Nanobody substitutions at the surface of a DUF6869 domain

The target was a DUF6869 domain-containing protein from Gammaproteobacteria.

Target sequence: MEMEEFNAWVDAYIEVHDSDGANDEHHPCYWAIEKFADMEMDFPDLNWAAMLQIISTTTSDSVIQSLAEGPLEELVELHGVEYIDKIEKEAQSNLNFRLLLRELIETTDKTIWNRILRARSDD

Starting nanobody and first template, numbered sequentially along the chain: EVQLQASGGGLVQAGGSLRLSCAASRSLDDFIFAGWYRQAPGKQRELVASIIIETYTYYPDSVKGRFAISRDNAENTVYLQMNSLKPEDTAVYYCNTGDARGNEFWGQGTQVTVSS

Predicted structure:
Amino acid sequence: MEMEEFNAWVDAYIEVHDSDGANDEHHPCYWAIEKFADMEMDFPDLNWAAMLQIISTTTSDSVIQSLAEGPLEELVELHGVEYIDKIEKEAQSNLNFRLLLRELIETTDKTIWNRILRARSDD
Amino acid sequence: EVQLQASGGGLVQAGGSLRLSCAASRSLDDFIFAGWYRQAPGKQRELVASIIIETYTYYPDSVKGRFAISRDNAENTVYLQMNSLKPEDTAVYYCNTGDARGNEFWGQGTQVTVSS
């Protein structure tokens, strides 16, 4: 994937969720939602990078909520053991990421969930 | 801020190999992207290799199978291995990195000259 294609994915994800396009599979940016799902099993590193660039680009509540309900939830459910250390480290230095974590619904793995709760805390 | 130092360029015969190095002044863990670009006189700068995070690489067809990008986090260095070099690979080569906030950082160029 070229960096230009990666940036276009990030921008399309923001646009589809800043418009009402997320409920319309014919929206010209809807492919950006599908790409997260297509990549989630085998390419969690690309999804992780895309989420970080999205939250550094926008503070839109609809975009942040959509990341938490989709890409972040799936990352934790599919790759939580692999990613929990990265999640904790990112939350220590990135306020926007802590705000994203606060939108995450309780995960299936209770041990990972307890670590997420600690990582997203203000104290 | 971030400083990138590219080195390893030089004169080489066609069919030969070179390895370029790009040393970063900060941990490579701070960057989601690293890339190598080249620019010949009168031409636009073009991407010749990139890596996203640790493993997702890209090469244009003109260099695919001949060039390989890698990163060494212990040395804070990005490499470009160039094999089967051709005269048309003659250019100034530049490395860059990018972080998740969209910031890009560029190194000084290193000259690669491939003689026939």
């Amino acid at each position: 994937m070229e960096m230009e294609e990666f940036n276009a994915w990030v921008d399309a994800y923001i646009e589809v969720h800043d418009s009402d396009g997320a409920n319309d599979e014919h929206h010209p940016c809807y492919w950006a939602i599908e790409k997260f799902a297509d990549m989630e099993m085998d390419f969690p590193d690309l999804n992780w990078a895309a989420m970080l660039q999205i939250i550094s680009t926008t503070t839109s509540d609809s975009v942040i909520q959509s990341l938490a309900e989709g890409p972040l939830e799936e990352l934790v459910e599919l790759h939580g053991v692999e990613y929990i250390d990265k999640i904790e480290k990112e939350a220590q230095s990135n306020l926007n990421f802590r705000l994203l974590l606060r939108e995450l619904i309780e995960t299936t793995d209770k041990t990972i969930w307890n670590r997420i709760l600690r990582a997203r805390s203000d104290d | 801020e971030v400083q990138l130092q590219a080195s390893g360029g030089g004169l080489v015969q066609a069919g030969g190999s070179l390895r370029l190095s790009c040393a970063a002044s900060r941990s490579l863990d701070d960057f989601i992207f690293a890339g190598w670009y080249r620019q010949a006189p009168g031409k636009q700068r073009e991407l010749v290799a990139s890596i996203i995070i640790e493993t997702y690489t890209y090469y244009p067809d003109s260099v695919k199978g001949r060039f390989a990008i890698s990163r060494d986090n212990a040395e804070n260095t990005v490499y470009l291995q160039m094999n089967s070099l051709k005269p048309e690979d003659t250019a100034v080569y530049y490395c860059n990195t990018g972080d998740a906030r969209g910031n890009e950082f560029w190194g000084q160029g290193t000259q690669v000259t491939v003689s026939s």

All structures and binding effects described here came from computed models of the complex, not from measurement.

The first mutant changed Asp29 to Glu in the nanobody's CDR1 and was expected to leave affinity essentially unchanged. Aspartate only grazed the target's Lys89, and glutamate, with the same charge and a longer reach, came into no firmer contact. Binder Ala100 lost its contact with target Leu52 at no evident cost.

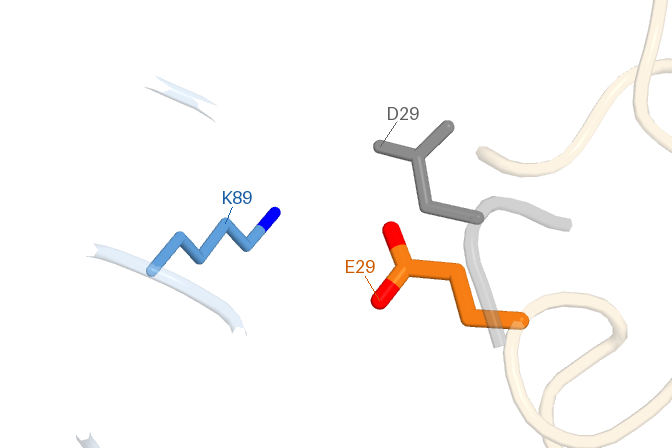
Asp29 to Glu beside target Lys89, with the old side chain in gray, the new one in orange and target residues in blue. Throughout, dashed lines are the polar contacts of just the one model drawn; the text goes by what most predictions agree on, which may be fewer bonds.

Changing Phe33 to Ala, also in CDR1, was expected to reduce affinity. The phenyl ring had rested against the target's Met3, whose flexible, sulfur-containing side chain is a good partner for aromatics. The mutant could not be placed reliably on the target, perhaps because a methyl group left Met3 uncovered.

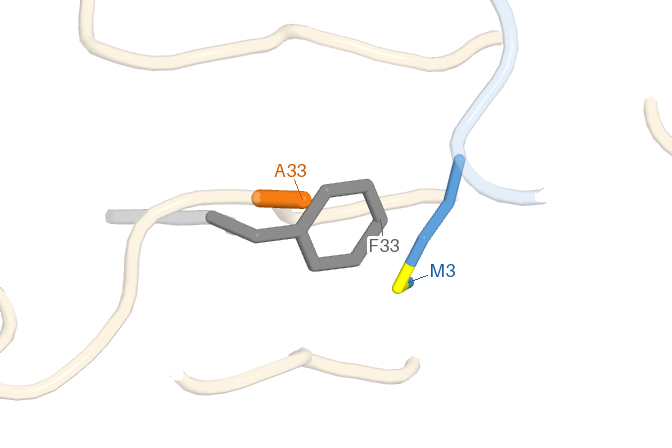
Phe33 to Ala, shown with target Met3.

The Phe33 to Val mutant was expected to be a weaker binder than the template. Again no dependable complex emerged. Valine is hydrophobic but short and branched, which suggested that contact with target Met3 depended on shape and reach as well as nonpolar character.

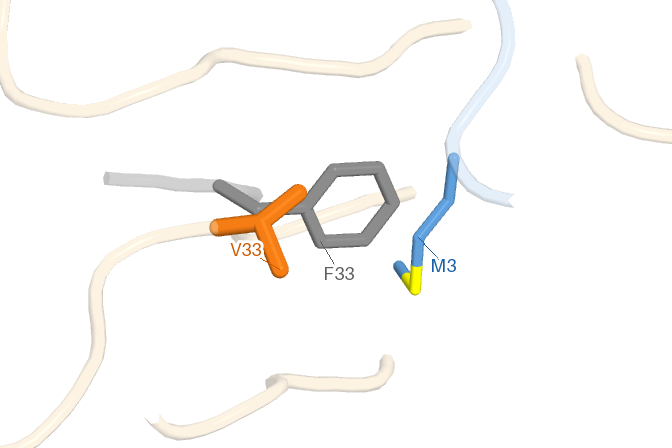
Phe33 to Val, shown with target Met3.

In CDR2, the substitution of Tyr58 to Lys was expected to lower affinity. Tyrosine had lain against Met1 and Glu2 in the target's N-terminal loop. Lysine might in principle have paired with Glu2, but the mutant's binding mode was uncertain, and a flexible charged chain was probably a poor replacement for the flat ring.

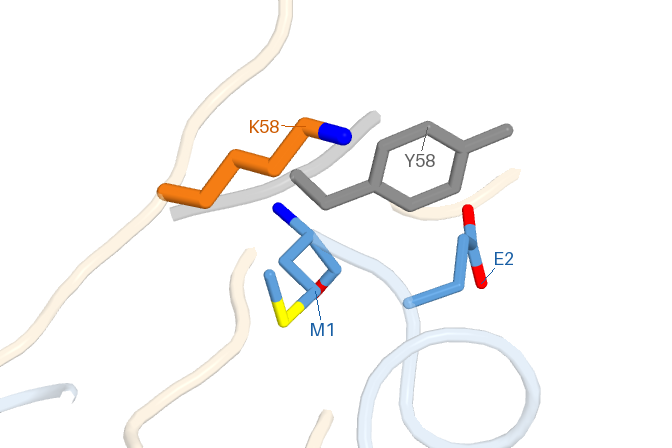
Tyr58 to Lys, with target Met1 and Glu2.

With Ile53 to Leu in CDR2, no appreciable change in affinity was expected. Both isomers sat against Asp45 and Ala49 on a target helix, while binder Tyr56 traded a contact with target Met1 for one with Asp45. The position of the branch seemed to matter little.

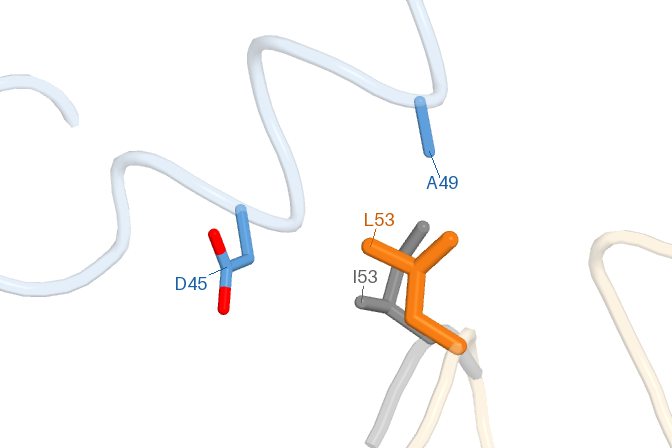
Ile53 to Leu, next to target Asp45 and Ala49.

The CDR3 mutant Ala100 to Val was expected to bind about as well as the template. Its backbone kept a hydrogen bond to target Ser56, while the side-chain contact moved from Leu52 to Ser56. Binder Ile53 lost touch with target Asp45, and binder Tyr58 with Glu2, so the extra bulk appeared to rearrange contacts without net benefit.

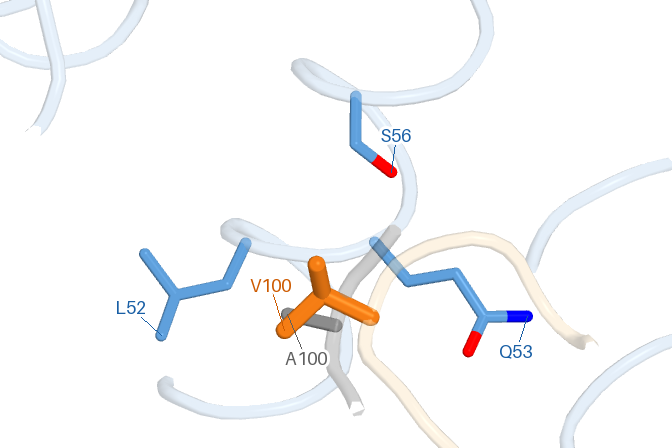
Ala100 to Val, with target Leu52, Gln53 and Ser56.

Thr55 to Val, in CDR2, was expected to weaken binding. Threonine had made only glancing contact with target Asp45, and the mutant gave no trustworthy arrangement of the two proteins. Because valine is nearly the same shape, the likely cause was the loss of the hydroxyl, a better neighbor for a carboxylate than a methyl group.

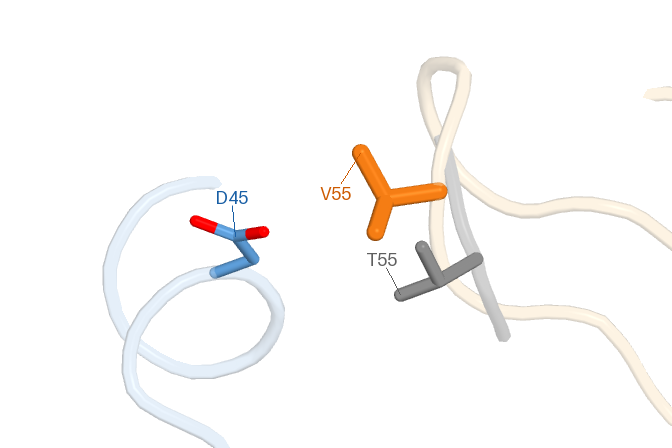
Thr55 to Val, near target Asp45.

The substitution of Ile53 to Gly was expected to enhance affinity. Isoleucine's contacts with target Asp45 and Ala49 gave way to a faint contact with Asp45 alone, so added packing could not explain the gain. Since leucine had behaved like isoleucine, removing a bulky nonpolar group beside the carboxylate, or freeing the backbone, may have let CDR2 settle better. This mutant became the template.

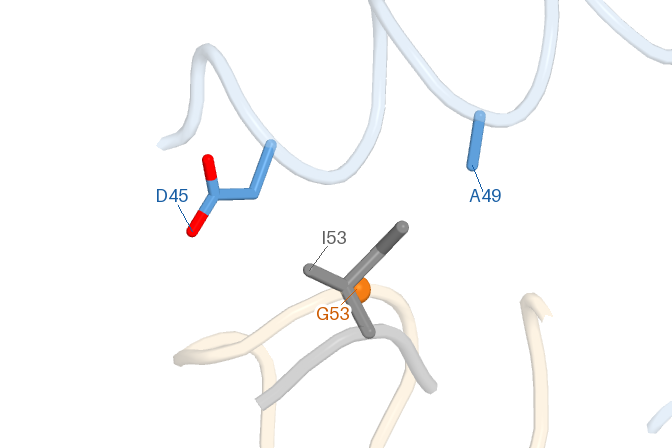
Ile53 to Gly, with target Asp45 and Ala49.

On this template, Ala34 to Leu in CDR1 was expected to be neutral for affinity. Neither residue had lasting contact with the target. The backbone of binder Thr55 gained a hydrogen bond to target Asp45, and binder Ala100 met Gln53, but these indirect changes brought no overall advantage.

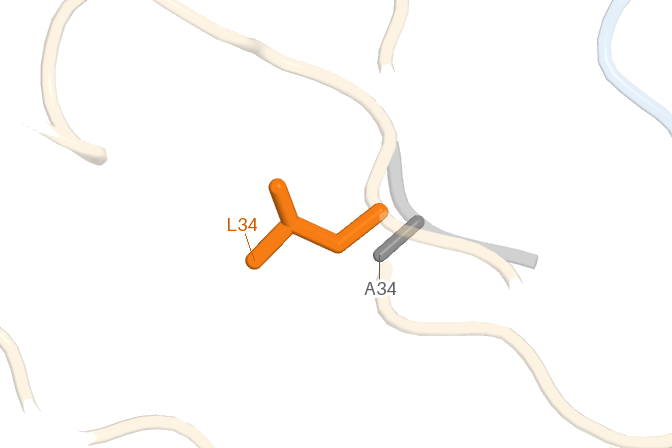
Ala34 to Leu, with no target residue near enough to be drawn.

A weaker binder was expected from Ser50 to Val in CDR2. Serine had formed a hydrogen bond to the backbone of target Met1, whereas valine leaned against Met3. Binder Tyr56 picked up a hydrogen bond to the Met1 backbone, and the Thr55 backbone one to Asp45, but these apparently did not make up for replacing the small polar side chain.

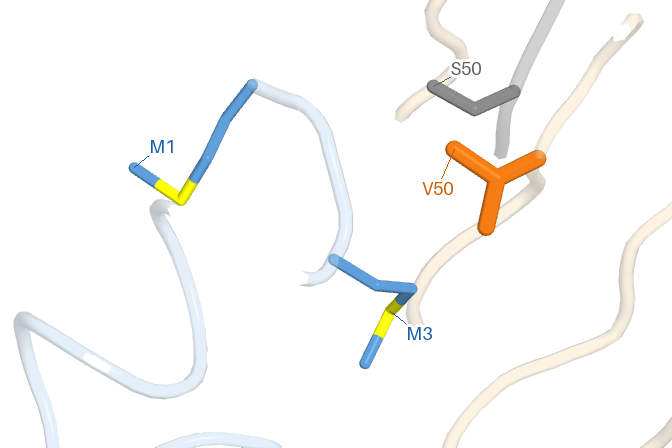
Ser50 to Val, with target Met1 and Met3.

Changing Tyr56 to Asn in CDR2 was expected to enhance affinity greatly. Tyrosine had spread across the target's Met1, Phe43 and Leu46. Asparagine kept the Leu46 contact and formed a hydrogen bond to the Met1 backbone. Binder Ile52 now reached target Met3, and the Thr55 backbone bonded to Asp45.

The contacts of binder Leu47 with Glu2 and Tyr58 with Met1 were lost, as was the hydrogen bond from Ala100 to Ser56. On balance, the compact amide seemed to anchor the target's N-terminus while letting CDR2 fit more closely. The substitution joined Gly53 in the template.

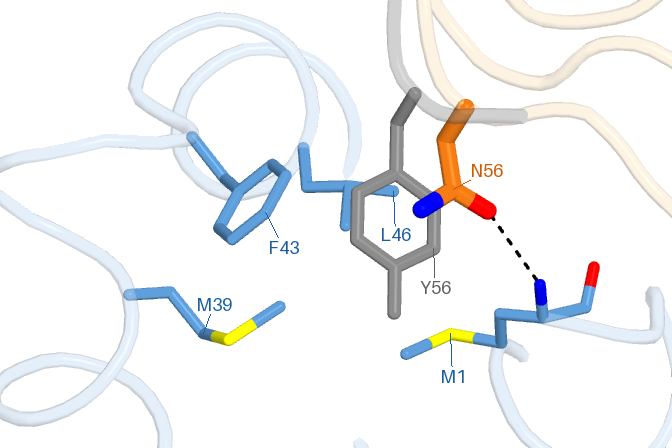
Tyr56 to Asn, with target Met1, Met39, Phe43 and Leu46.

The CDR1 mutant Ile32 to Met was expected to be a much weaker binder. Isoleucine had nestled against target Phe6 and Ala49, while methionine kept Ala49 but left Phe6 for Leu52. The backbones of binder Glu54 and Thr55 also lost their hydrogen bonds to Asp45. Binder Tyr58 gained contact with Met1 and a hydrogen bond to Glu2, and Ala100 bonded to Ser56 again, but this did not compensate. The branched side chain had probably helped seat the nanobody against both Phe6 and the Asp45 helix.

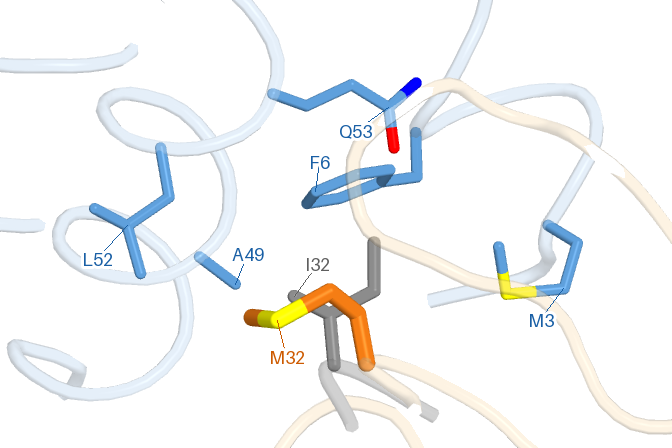
Ile32 to Met, among target Met3, Phe6, Ala49, Leu52 and Gln53.

Asn56 to Trp was expected to reduce affinity sharply. The indole covered target Met39, Phe43 and Leu46 but gave up the hydrogen bond to the Met1 backbone, and binder Ile52 parted from Met3. The Tyr58 contact with Met1 and the Ala100 bond to Ser56 returned, much as in the earlier tyrosine-bearing template. Both aromatics thus fared worse than asparagine, suggesting that a compact polar fit mattered more here than hydrophobic coverage.

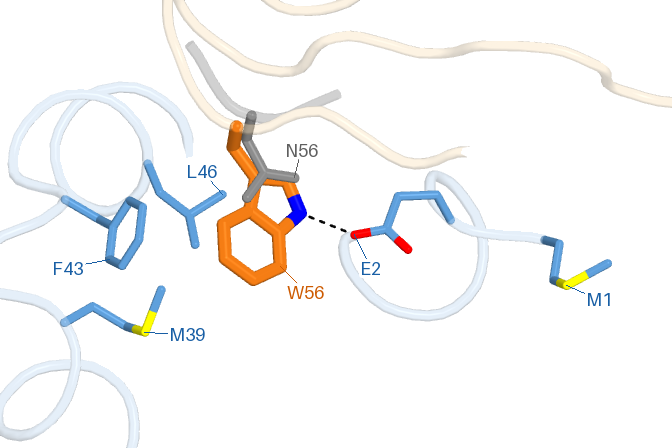
Asn56 to Trp, with target Met1, Glu2, Met39, Phe43 and Leu46.

In CDR3, Gly98 to Lys was expected to give a stronger binder. Glycine had no persistent target contact, and lysine merely brushed Met3. Elsewhere, binder Ser27 gained a hydrogen bond to target Lys89, and Thr55 drew up against Asp45. The direct contact explained little, although a stiffer loop or attraction to this acidic target may have contributed. Lys98 was carried into the template.

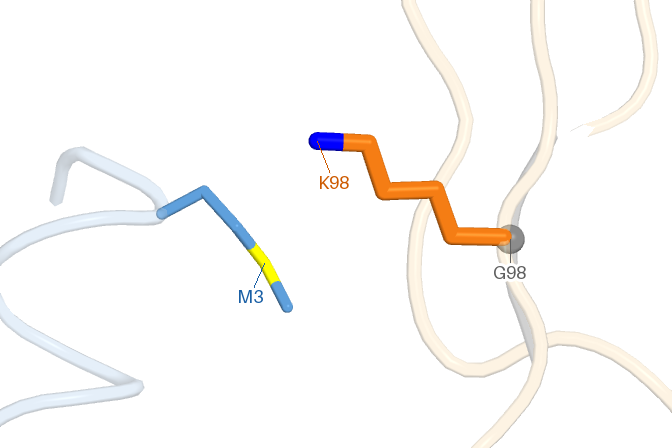
Gly98 to Lys, near target Met3.

A large loss of affinity was expected for Phe33 to Trp. Both rings lay against target Met3, so the contacts did not reveal the cause. Together with the alanine and valine mutants, the result implied a site fitted to phenylalanine, with the larger indole perhaps too bulky.

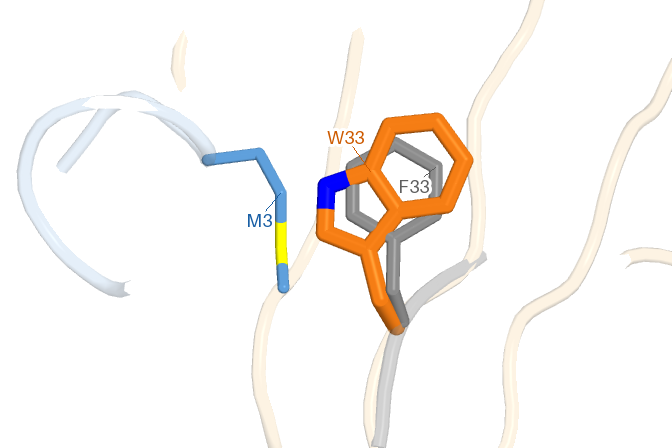
Phe33 to Trp, shown with target Met3.

The substitution of Arg101 to His in CDR3 was expected to reduce affinity. Arginine had only skimmed target Ser56, whereas histidine pressed against it. The closer contact did not account for the loss, which may have reflected the removal of a positive charge near an acidic protein.

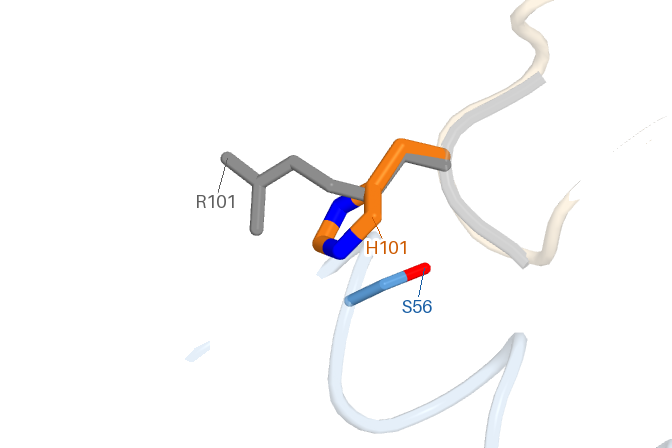
Arg101 to His, beside target Ser56.

The best design combined Ile53 to Gly, Tyr56 to Asn and Gly98 to Lys. Its interface was modelled with confidence, and it was expected to be a much stronger binder than the starting nanobody.

Final sequence: EVQLQASGGGLVQAGGSLRLSCAASRSLDDFIFAGWYRQAPGKQRELVASIIGETNTYYPDSVKGRFAISRDNAENTVYLQMNSLKPEDTAVYYCNTKDARGNEFWGQGTQVTVSS

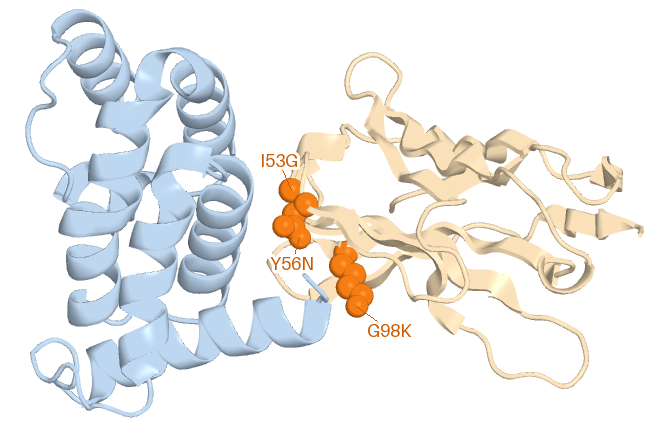
The whole final complex, with the target in pale blue, the nanobody in pale orange and side chains that differ from the start as orange spheres.

The predictions favored a closely fitted hydrophobic center. Binder Ile32 met target Phe6 and Ala49, Phe33 met Met3, and Ile52, which was never varied, lay against Met1, Met3, Phe6 and Leu46. To the sides, Tyr58 rested on target Glu2 and Ala100 on Leu52. Branched isoleucine was preferred at binder position 32, phenylalanine at 33 and tyrosine at 58.

Around that center, the models favored small or polar CDR2 residues: Ser50, Gly53, Asn56 bonding to the target's Met1 backbone, and Thr55 bonding to Asp45 through both hydroxyl and backbone. Binder Glu54 also bonded to Asp45 through its backbone. The target's Lys86 formed salt bridges with binder Glu54 and Asp29, and its Lys89 paired with Asp29 and Ser27. In CDR3, the basic Lys98 and Arg101 were preferred despite little direct contact.

The predictions argued against methionine at binder position 32, smaller or larger side chains at 33, valine at 50 or 55, large aromatics at 56, lysine at 58 and histidine at 101. They favored side chains matched in size and polarity to each site over those that simply touched more of the target.